# Shaping a nanobody against a Streptomyces MerR family protein

A phenylalanine on one of the target's helices lay at the centre of this binding site, flanked by a second phenylalanine and edged by glutamines and a histidine. The target was a MerR HTH family regulatory protein from Streptomyces sp. WMMB 322, possibly a single domain of it, and the binder was a 121-residue nanobody. All structures and binding effects described here were inferred by computation, and none was observed experimentally.

Target sequence: MTPMELVEIGEAARRVGVATSALRSYQERSIVTPAARHGGRRIYGPRELQMPAFVQFMRHLGLSPEDTRAVLQDSGDRWRQTVNENRHRAE

Starting nanobody: QVQLQESGGGLVQAGGSLRLSCAASGTISSNSIMGWYRQAPGKEREFVAAIDTDGFTRYADSVKGRFTISRDNAKNTVYLQMNSLKPEDTAVYYCAVLVTDPRRGDSDVYWGQGTQVTVSS

Predicted structure:
């Protein structure tokens, strides 16, 4: 059983709870970046779906995706920056 | 489906601390988000903090450095440690959980009835 679950955009959208077109729109807005492309198809792991999940959480609080992105960017991508900085230091 | 029970609210002096807890019952997906929002009288609800199952967090700018969110996945419980409280933190605090239904391909948020936090000057 694979500990990392890489899935294509259809399954990724189901896991986030959105239509496939919405997840594609999130990618166009830089809310998500695929982990890789395989045969021209986007693939996603749990790490790539973190921000979309936070966006969905905040949409249910009444924020549009644009407003949600603005709020998350004002907080900075500090969670993302912290993870990257820790990875750098561990090398 | 998912029932949420908040606790830990109360009255505290400015500069004081409180710790909120929220236990979720029912099935929570592996991609769940647990978190808090608050609403003061006459104001819109405001995002406070959220945490995913892997421990990654997001905070509103107004609480960064003062509030810490954490979660115990085994107990399906989320905590909000609130330090350096200010009168403007006075609000009803609601726990919320985003749950994804893979069979329906959608998600929904469940939230509790709220707990009052009052910070006196």
């Amino acid at each position: 059983m694979t500990p990392m679950e890489l899935v294509e955009i259809g399954e990724a959208a189901r896991r986030v709870g959105v239509a496939t077109s919405a997840l594609r729109s999130y990618q166009e807005r830089s809310i998500v970046t695929p982990a890789a492309r395989h045969g021209g198809r986007r693939i996603y792991g749990p790490r790539e779906l973190q921000m979309p999940a936070f966006v969905q959480f905040m949409r249910h609080l009444g924020l549009s995706p644009e407003d949600t992105r603005a709020v998350l960017q004002d907080s900075g991508d500090r969670w993302r920056q912290t993870v990257n900085e820790n990875r750098h230091r561990a090398e | 489906q998912v029932q949420l029970q908040e606790s830990g609210g109360g009255l505290v002096q400015a500069g004081g601390s409180l710790r909120l807890s929220c236990a979720a019952s029912g099935t929570i997906s592996s991609n769940s988000i647990m978190g808090w929002y608050r609403q003061a009288p006459g104001k819109e609800r405001e995002f406070v903090a959220a945490i995913d199952t892997d421990g990654f967090t997001r905070y509103a700018d107004s609480v960064k450095g003062r509030f810490t969110i954490s979660r115990d996945n085994a107990k399906n419980t989320v905590y909000l440690q609130m330090n350096s409280l200010k009168p403007e933190d006075t609000a009803v605090y609601y726990c919320a959980v985003l749950v994804t239904d893979p069979r329906r391909g959608d998600s929904d948020v469940y939230w509790g009835q709220g707990t009052q936090v009052t910070v006196s000057s």

Numbering runs sequentially along each chain rather than by an antibody scheme. Each variant was made from, and compared with, the template, meaning the best design up to that point. All substitutions were in the binder.

## The CDR3 edge and the central phenylalanine

The first variant carried p.Asn31Ser and p.Ser107Val, and was predicted to bind more weakly than the template. Asn31 in CDR1 had only grazed target Arg15, while Ser107 in CDR3 lay loosely against target Val16, Gly17, Gln56 and His60. Valine cannot hydrogen bond through its side chain and may have suited this polar edge poorly, but the variant had no reliable pose in which to check.

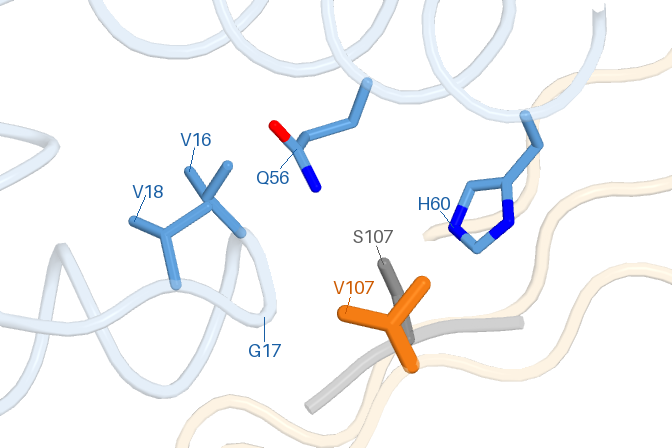
The p.Ser107Val site overlaid on the template's pose near target Val16, Gly17, Gln56 and His60, with the old side chain gray, the new one orange and target residues blue. Only one of the repeated predictions is pictured each time, with dashes for its possible hydrogen bonds; the description keeps to bonds found in a majority of the models.

For p.Val109Leu, the computed verdict was an impaired binder. Val109 in CDR3 had packed against target His60. Leucine is longer but similarly hydrophobic, and with its placement uncertain, the contacts did not explain the loss.

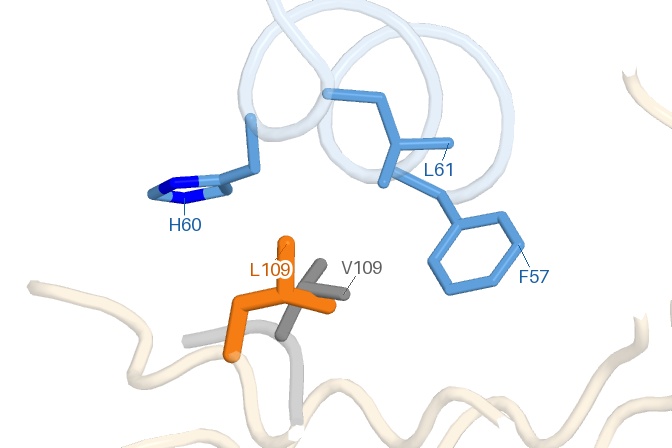
The p.Val109Leu site beside target Phe57, His60 and Leu61.

With p.Asp54Thr and p.Leu98Phe, the modelled complex weakened. Asp54 in CDR2 had scarcely reached target Gln50, whereas Leu98 in CDR3 rested on target Gln56, Phe57 and His60. A rigid ring may have crowded that spot, although no dependable pose emerged and neither substitution was tested alone.

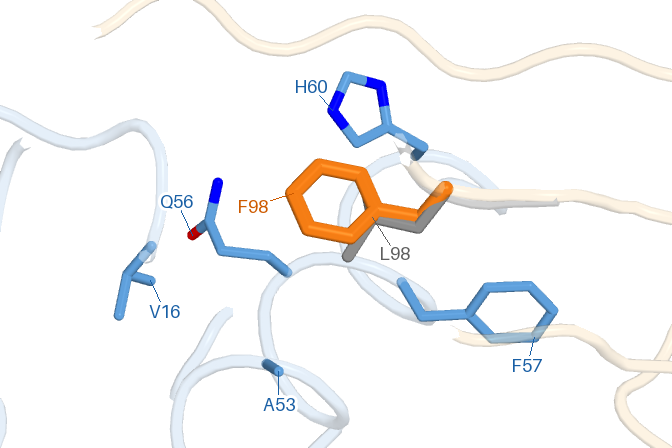
An overlay of p.Leu98Phe on the template's pose, near target Gln56, Phe57 and His60.

After p.Ile33Thr and p.Val109Leu, the nanobody was expected to bind more loosely. Ile33 in CDR1 had covered target Ala53, Phe54 and Phe57, a nonpolar patch offering little to a hydroxyl. However, Leu109 had already been unfavorable alone, so threonine's share was unclear.

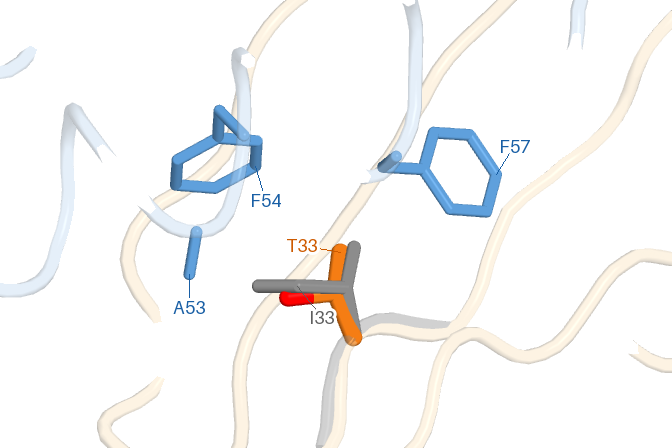
An overlay of p.Ile33Thr on the template's pose, by target Ala53, Phe54 and Phe57.

The variant with p.Gly35Ala and p.Tyr59Arg bound less tightly than the template in the prediction. Gly35 in CDR1 had brushed target Phe57, and Tyr59 in CDR2 had brushed target Ser75. These faint contacts, and the lack of a settled new pose, left the result unexplained.

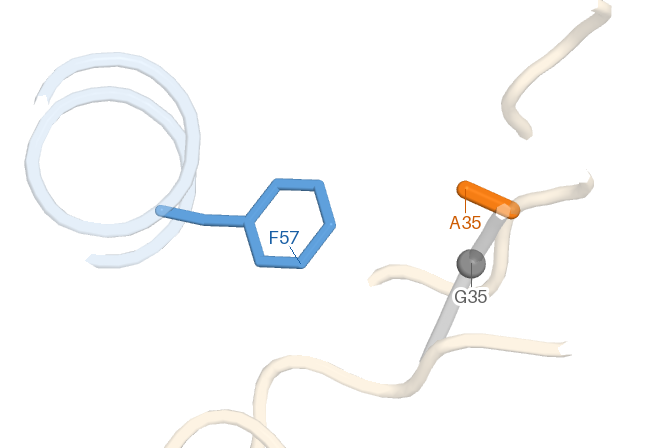
The p.Gly35Ala site next to target Phe57.

## The two flanks of the site

Combining p.Arg58Pro and p.Ser107Gln gave a binder predicted to bind more strongly than the template. Arg58 in CDR2 had packed on target Phe54, Leu72 and Trp79 and hydrogen bonded to the Leu72 backbone. Proline kept only the packing on Phe54 and Leu72. On the other flank, Gln107 hydrogen bonded to target Gln56, His60 and the Val16 backbone and packed against Gly17 and Gln56, its longer amide side chain apparently reaching partners that serine could not.

Elsewhere, binder Asp52 gained a hydrogen bond to target Gln50, binder Phe56 met target Met51, and binder Trp111 met target His60, while binder Thr100 lost its packing on target Arg15. The credit could not be divided, and both substitutions entered the template.

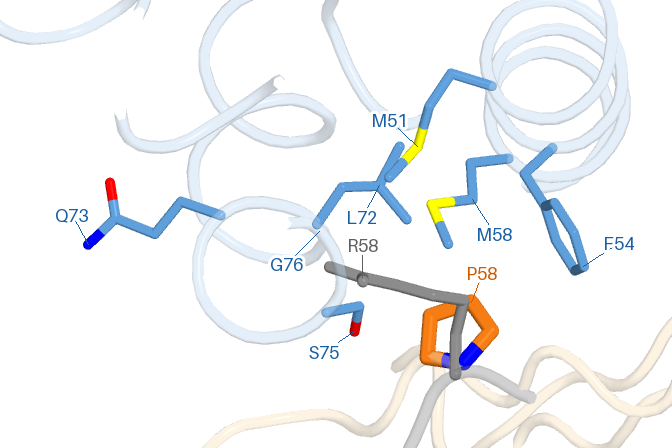
The p.Arg58Pro site among target Met51, Phe54, Met58 and Leu72.

For p.Ile51Val with p.Asp52Trp, the predicted verdict was a severely impaired binder. Ile51 had hardly touched target Phe54, but Asp52 had packed on it and hydrogen bonded to target Gln50. No credible pose remained, plausibly because tryptophan was too bulky to stand in for a short polar group.

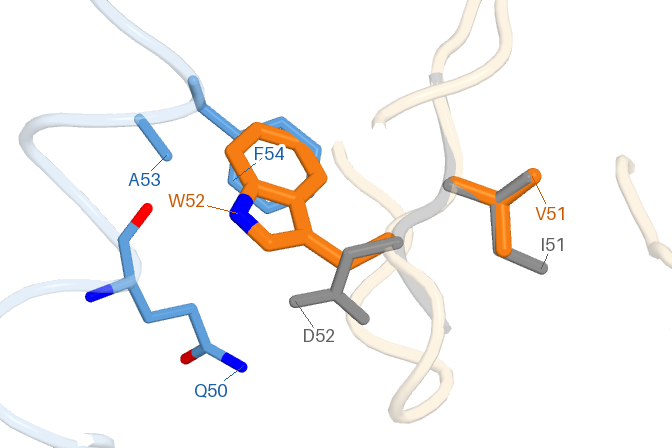
An overlay of p.Asp52Trp and p.Ile51Val on the template's pose, near target Gln50, Ala53 and Phe54.

With p.Leu98Val and p.Gly105Tyr, the computed complex weakened. Valine may have fallen short of target Gln56 and Phe57, where Leu98 had packed. Alternatively, tyrosine may have been awkward where Gly105 in CDR3 skirted target Arg14, Gly17 and Val18. The pose was too uncertain to decide.

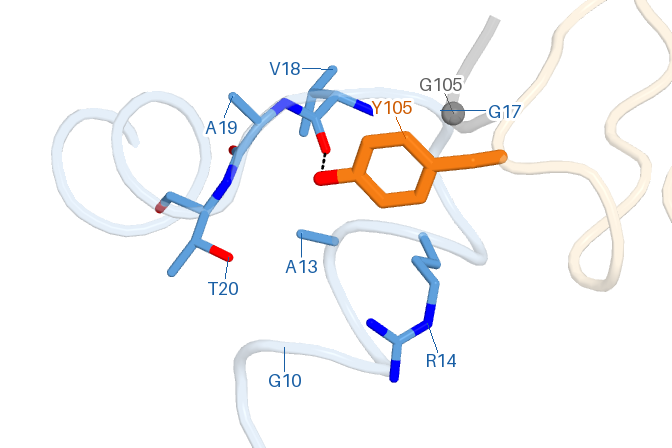
The p.Gly105Tyr site near target Arg14, Gly17 and Val18.

After p.Asp106Leu and p.Gln107Leu, binding was expected to be far looser. Asp106 had made no steady target contact, but leucine at 107 could not form glutamine's side-chain hydrogen bonds. Although the variant could not be placed reliably, the result fitted a preference for a polar residue there.

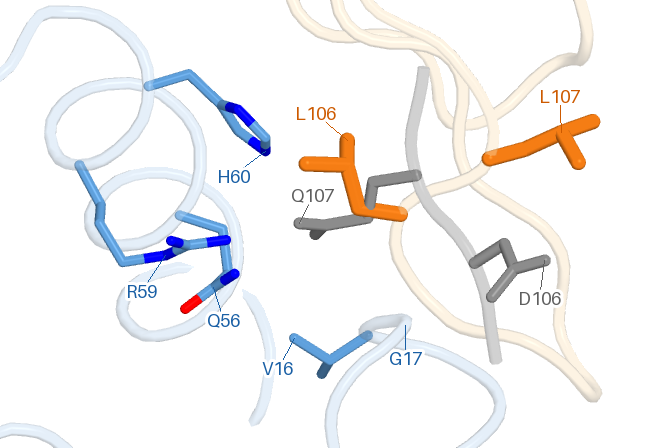
An overlay of p.Gln107Leu and p.Asp106Leu on the template's pose, near target Val16, Gly17, Gln56 and His60.

## The aromatic face and its borders

The variant with p.Ile33Arg and p.Thr100Met was predicted to bind much less tightly, and had no convincing pose. Thr100 in CDR3 had merely skimmed target residues Arg14 to Gly17. The likelier cause was the long, charged arginine replacing Ile33 against target Ala53, Phe54 and Phe57.

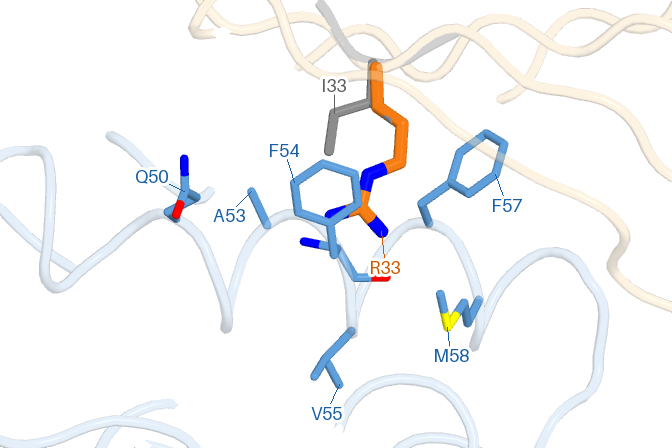
An overlay of p.Ile33Arg on the template's pose, by target Ala53, Phe54 and Phe57.

Pairing p.Phe56Asp with p.Val109Pro gave a binder computed to bind far more weakly. Binder Phe56 had packed on target Gln50, Met51 and Phe54, and aspartate exchanged that broad ring for a small charge. Proline may also have distorted the backbone facing target His60. No trustworthy pose distinguished these possibilities.

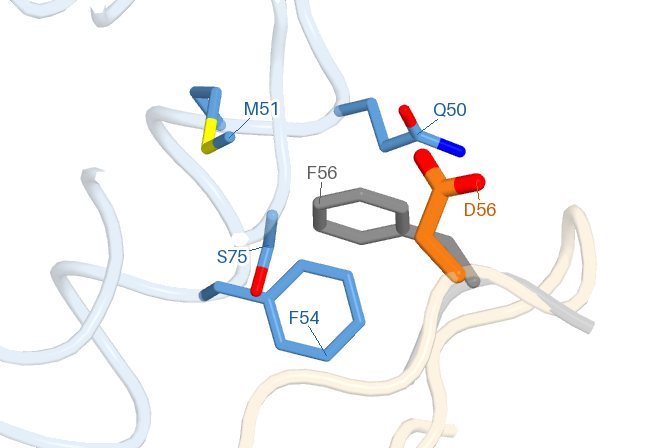
An overlay of p.Phe56Asp on the template's pose, near target Gln50, Met51 and Phe54.

For p.Asn31Tyr with p.Met34Asn, the predicted verdict was a roughly equivalent binder. Tyr31 packed on target Gln50, where Asn31 had made no steady contact, and position 34 still just brushed target Phe57. Meanwhile, binder Asp52 lost its hydrogen bond to Gln50, binder Phe56 its packing on Gln50, and binder Ala50 its packing on Phe57. Gains and losses seemed to cancel, and the template was kept.

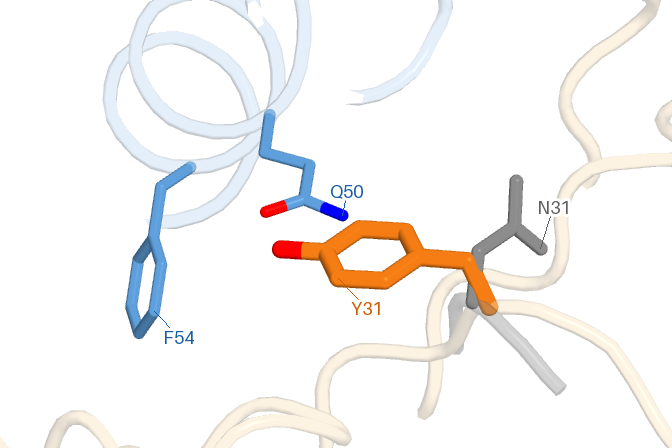
The p.Asn31Tyr site near target Gln50 and Phe54, with the old binder overlaid on the new pose.

With p.Ala50Phe and p.Gly105Thr, the modelled complex weakened sharply and lost any clear pose. Ala50 in CDR2 had sat against target Phe54 and Phe57, probably leaving no room for another ring. Replacing Gly105, at the rim, may also have restricted CDR3.

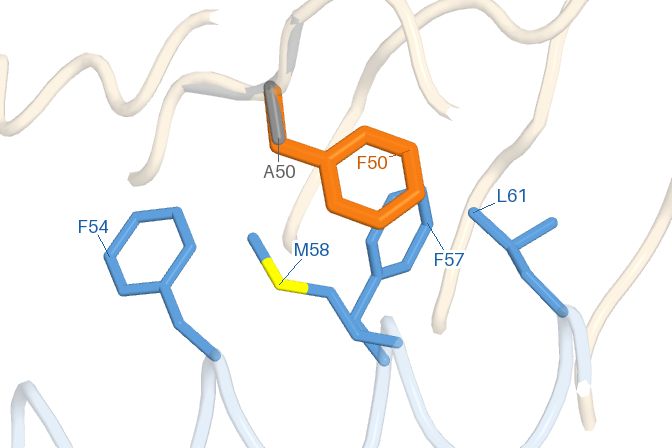
An overlay of p.Ala50Phe on the template's pose, by target Phe54, Phe57 and Met58.

After p.Ile33Thr and p.Pro58Ser, the nanobody was expected to bind much more loosely. Ile33 and Pro58 had both packed on target Phe54, and Pro58 on target Leu72 too. The new contacts were uncertain, but hydroxyls were plausibly poor replacements on this hydrophobic surface.

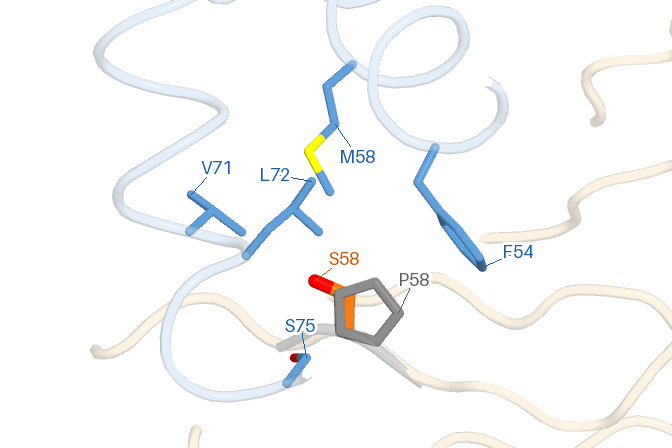
An overlay of p.Pro58Ser on the template's pose, near target Phe54, Met58 and Leu72.

The variant with p.Phe56Trp and p.Pro58Thr bound far less tightly in the prediction, with no firm placement. Both original residues had leaned on target Phe54. Tryptophan may have been oversized, or threonine may have lacked proline's rigidity and nonpolar fit.

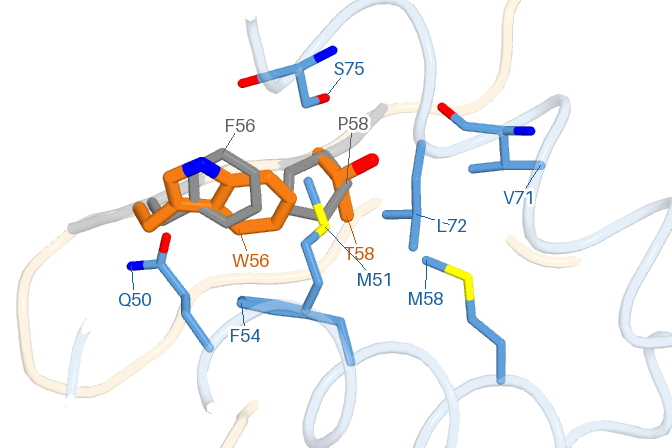
An overlay of p.Phe56Trp and p.Pro58Thr on the template's pose, near target Gln50, Met51, Phe54 and Leu72.

Together, p.Ala50Trp and p.Ala96Phe gave a binder predicted to bind far more weakly. Both alanines, one in CDR2 and one in CDR3, had packed on target Phe57. No reliable pose was found, which suggested that the target's ring needed the space these small residues left.

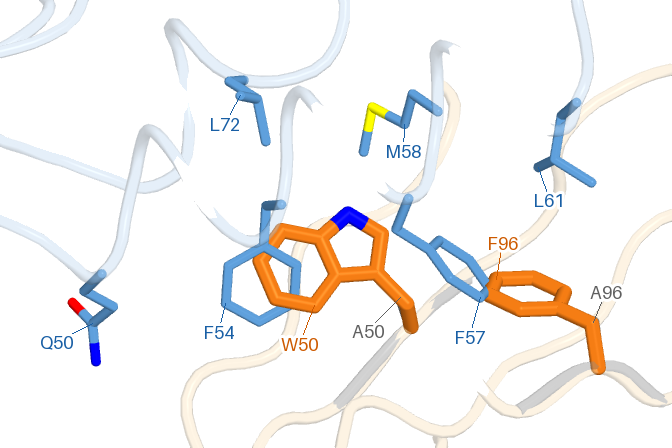
An overlay of p.Ala50Trp and p.Ala96Phe on the template's pose, around target Phe54, Phe57 and Leu61.

## Around target Gln50 and Ala53

For p.Asp54Leu, the computed verdict was an improved binder. Asp54 had made no steady contact in this template, whereas leucine packed on target Gln50, presumably against its carbon chain. Binder Phe56 gave up its own packing on Gln50, and binder Trp111 left target His60. Here the gain belonged to a single substitution, and Leu54 joined the template.

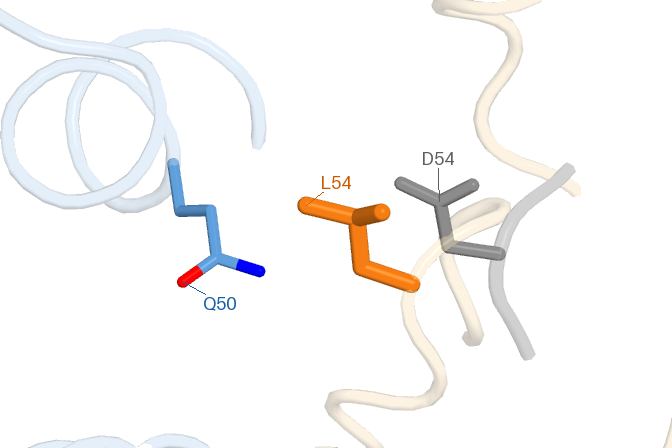
The p.Asp54Leu site beside target Gln50.

With p.Asp52Thr and p.Val109Leu, the predicted complex strengthened. Thr52 kept the hydrogen bond to target Gln50 and packed on that residue instead of target Phe54, while Leu109 packed on target His60 as valine had. Binder Phe47 gained target Phe54 but lost Leu63, and binder Phe56 regained Gln50. Binder Ile33 and Pro58 lost target Ala53 and Met58, respectively.

Both substitutions were carried forward. Since Leu109 had been unfavorable in the starting design, either its effect depended on its surroundings or Thr52 outweighed it.

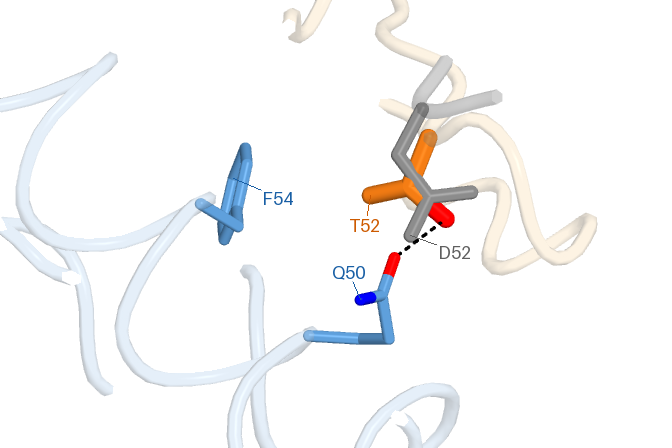
The p.Asp52Thr site by target Gln50 and Phe54.

After p.Ile33Val and p.Val99Asp, the nanobody was expected to bind more tightly. Val33 packed on target Ala53 and Phe57, where isoleucine had touched Phe54 and Phe57. Position 99 in CDR3 made no steady contact before or after. Binder Thr53 gained a backbone hydrogen bond to target Gln50, binder Phe47 regained target Leu63, and binder Phe56 reached target Leu72. A smaller, still nonpolar residue at 33 may have let the surfaces settle together, although a contribution from Asp99 could not be excluded. Both were kept.

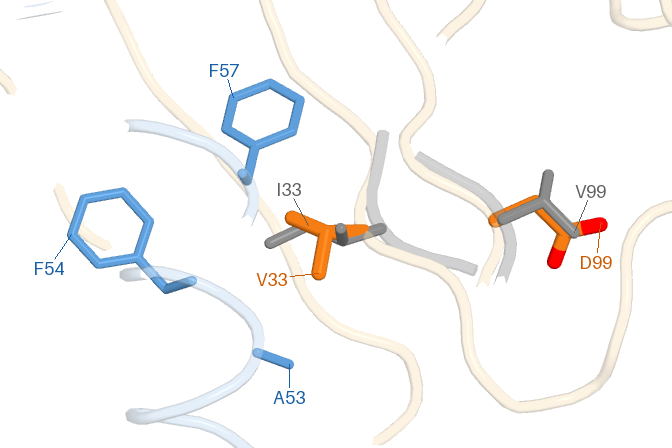
The p.Ile33Val and p.Val99Asp variant near target Ala53, Phe54 and Phe57.

## The whole interface

The best design carried p.Ile33Val, p.Asp52Thr, p.Asp54Leu, p.Arg58Pro, p.Val99Asp, p.Ser107Gln and p.Val109Leu. It had a confidently modelled interface and was predicted to bind far better than the starting nanobody.

Final nanobody: QVQLQESGGGLVQAGGSLRLSCAASGTISSNSVMGWYRQAPGKEREFVAAITTLGFTPYADSVKGRFTISRDNAKNTVYLQMNSLKPEDTAVYYCAVLDTDPRRGDQDLYWGQGTQVTVSS

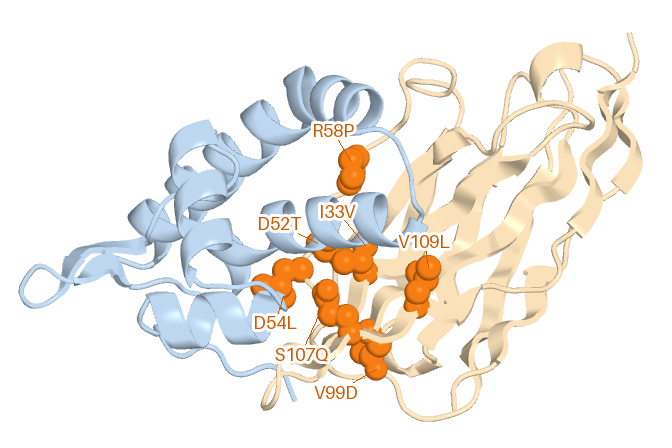
The whole final complex, with the target pale blue, the binder pale orange and the side chains that differ from the start as orange spheres.

The predictions favored a close hydrophobic fit around target Phe54 and Phe57. This came from small alanines at binder positions 50 and 96, valine at 33, leucine at 98, proline at 58 and phenylalanines at 47 and 56. Framework Tyr37 and CDR3 Leu109 extended the cover to target Leu61.

At the edges, the predictions favored side chains matched to particular partners. Target Gln50 was best served by a short hydrogen-bonding residue at binder position 52 and a leucine at 54. Target Gln56, His60 and the Val16 backbone suited a glutamine at 107.

Most substitutions were tested in pairs, so the cautions are tentative. The predictions disfavored large rings at binder positions 50, 52, 96 and 98, polar or charged replacements at 33 and 56, hydroxyls in place of Pro58, and purely hydrophobic side chains at 107.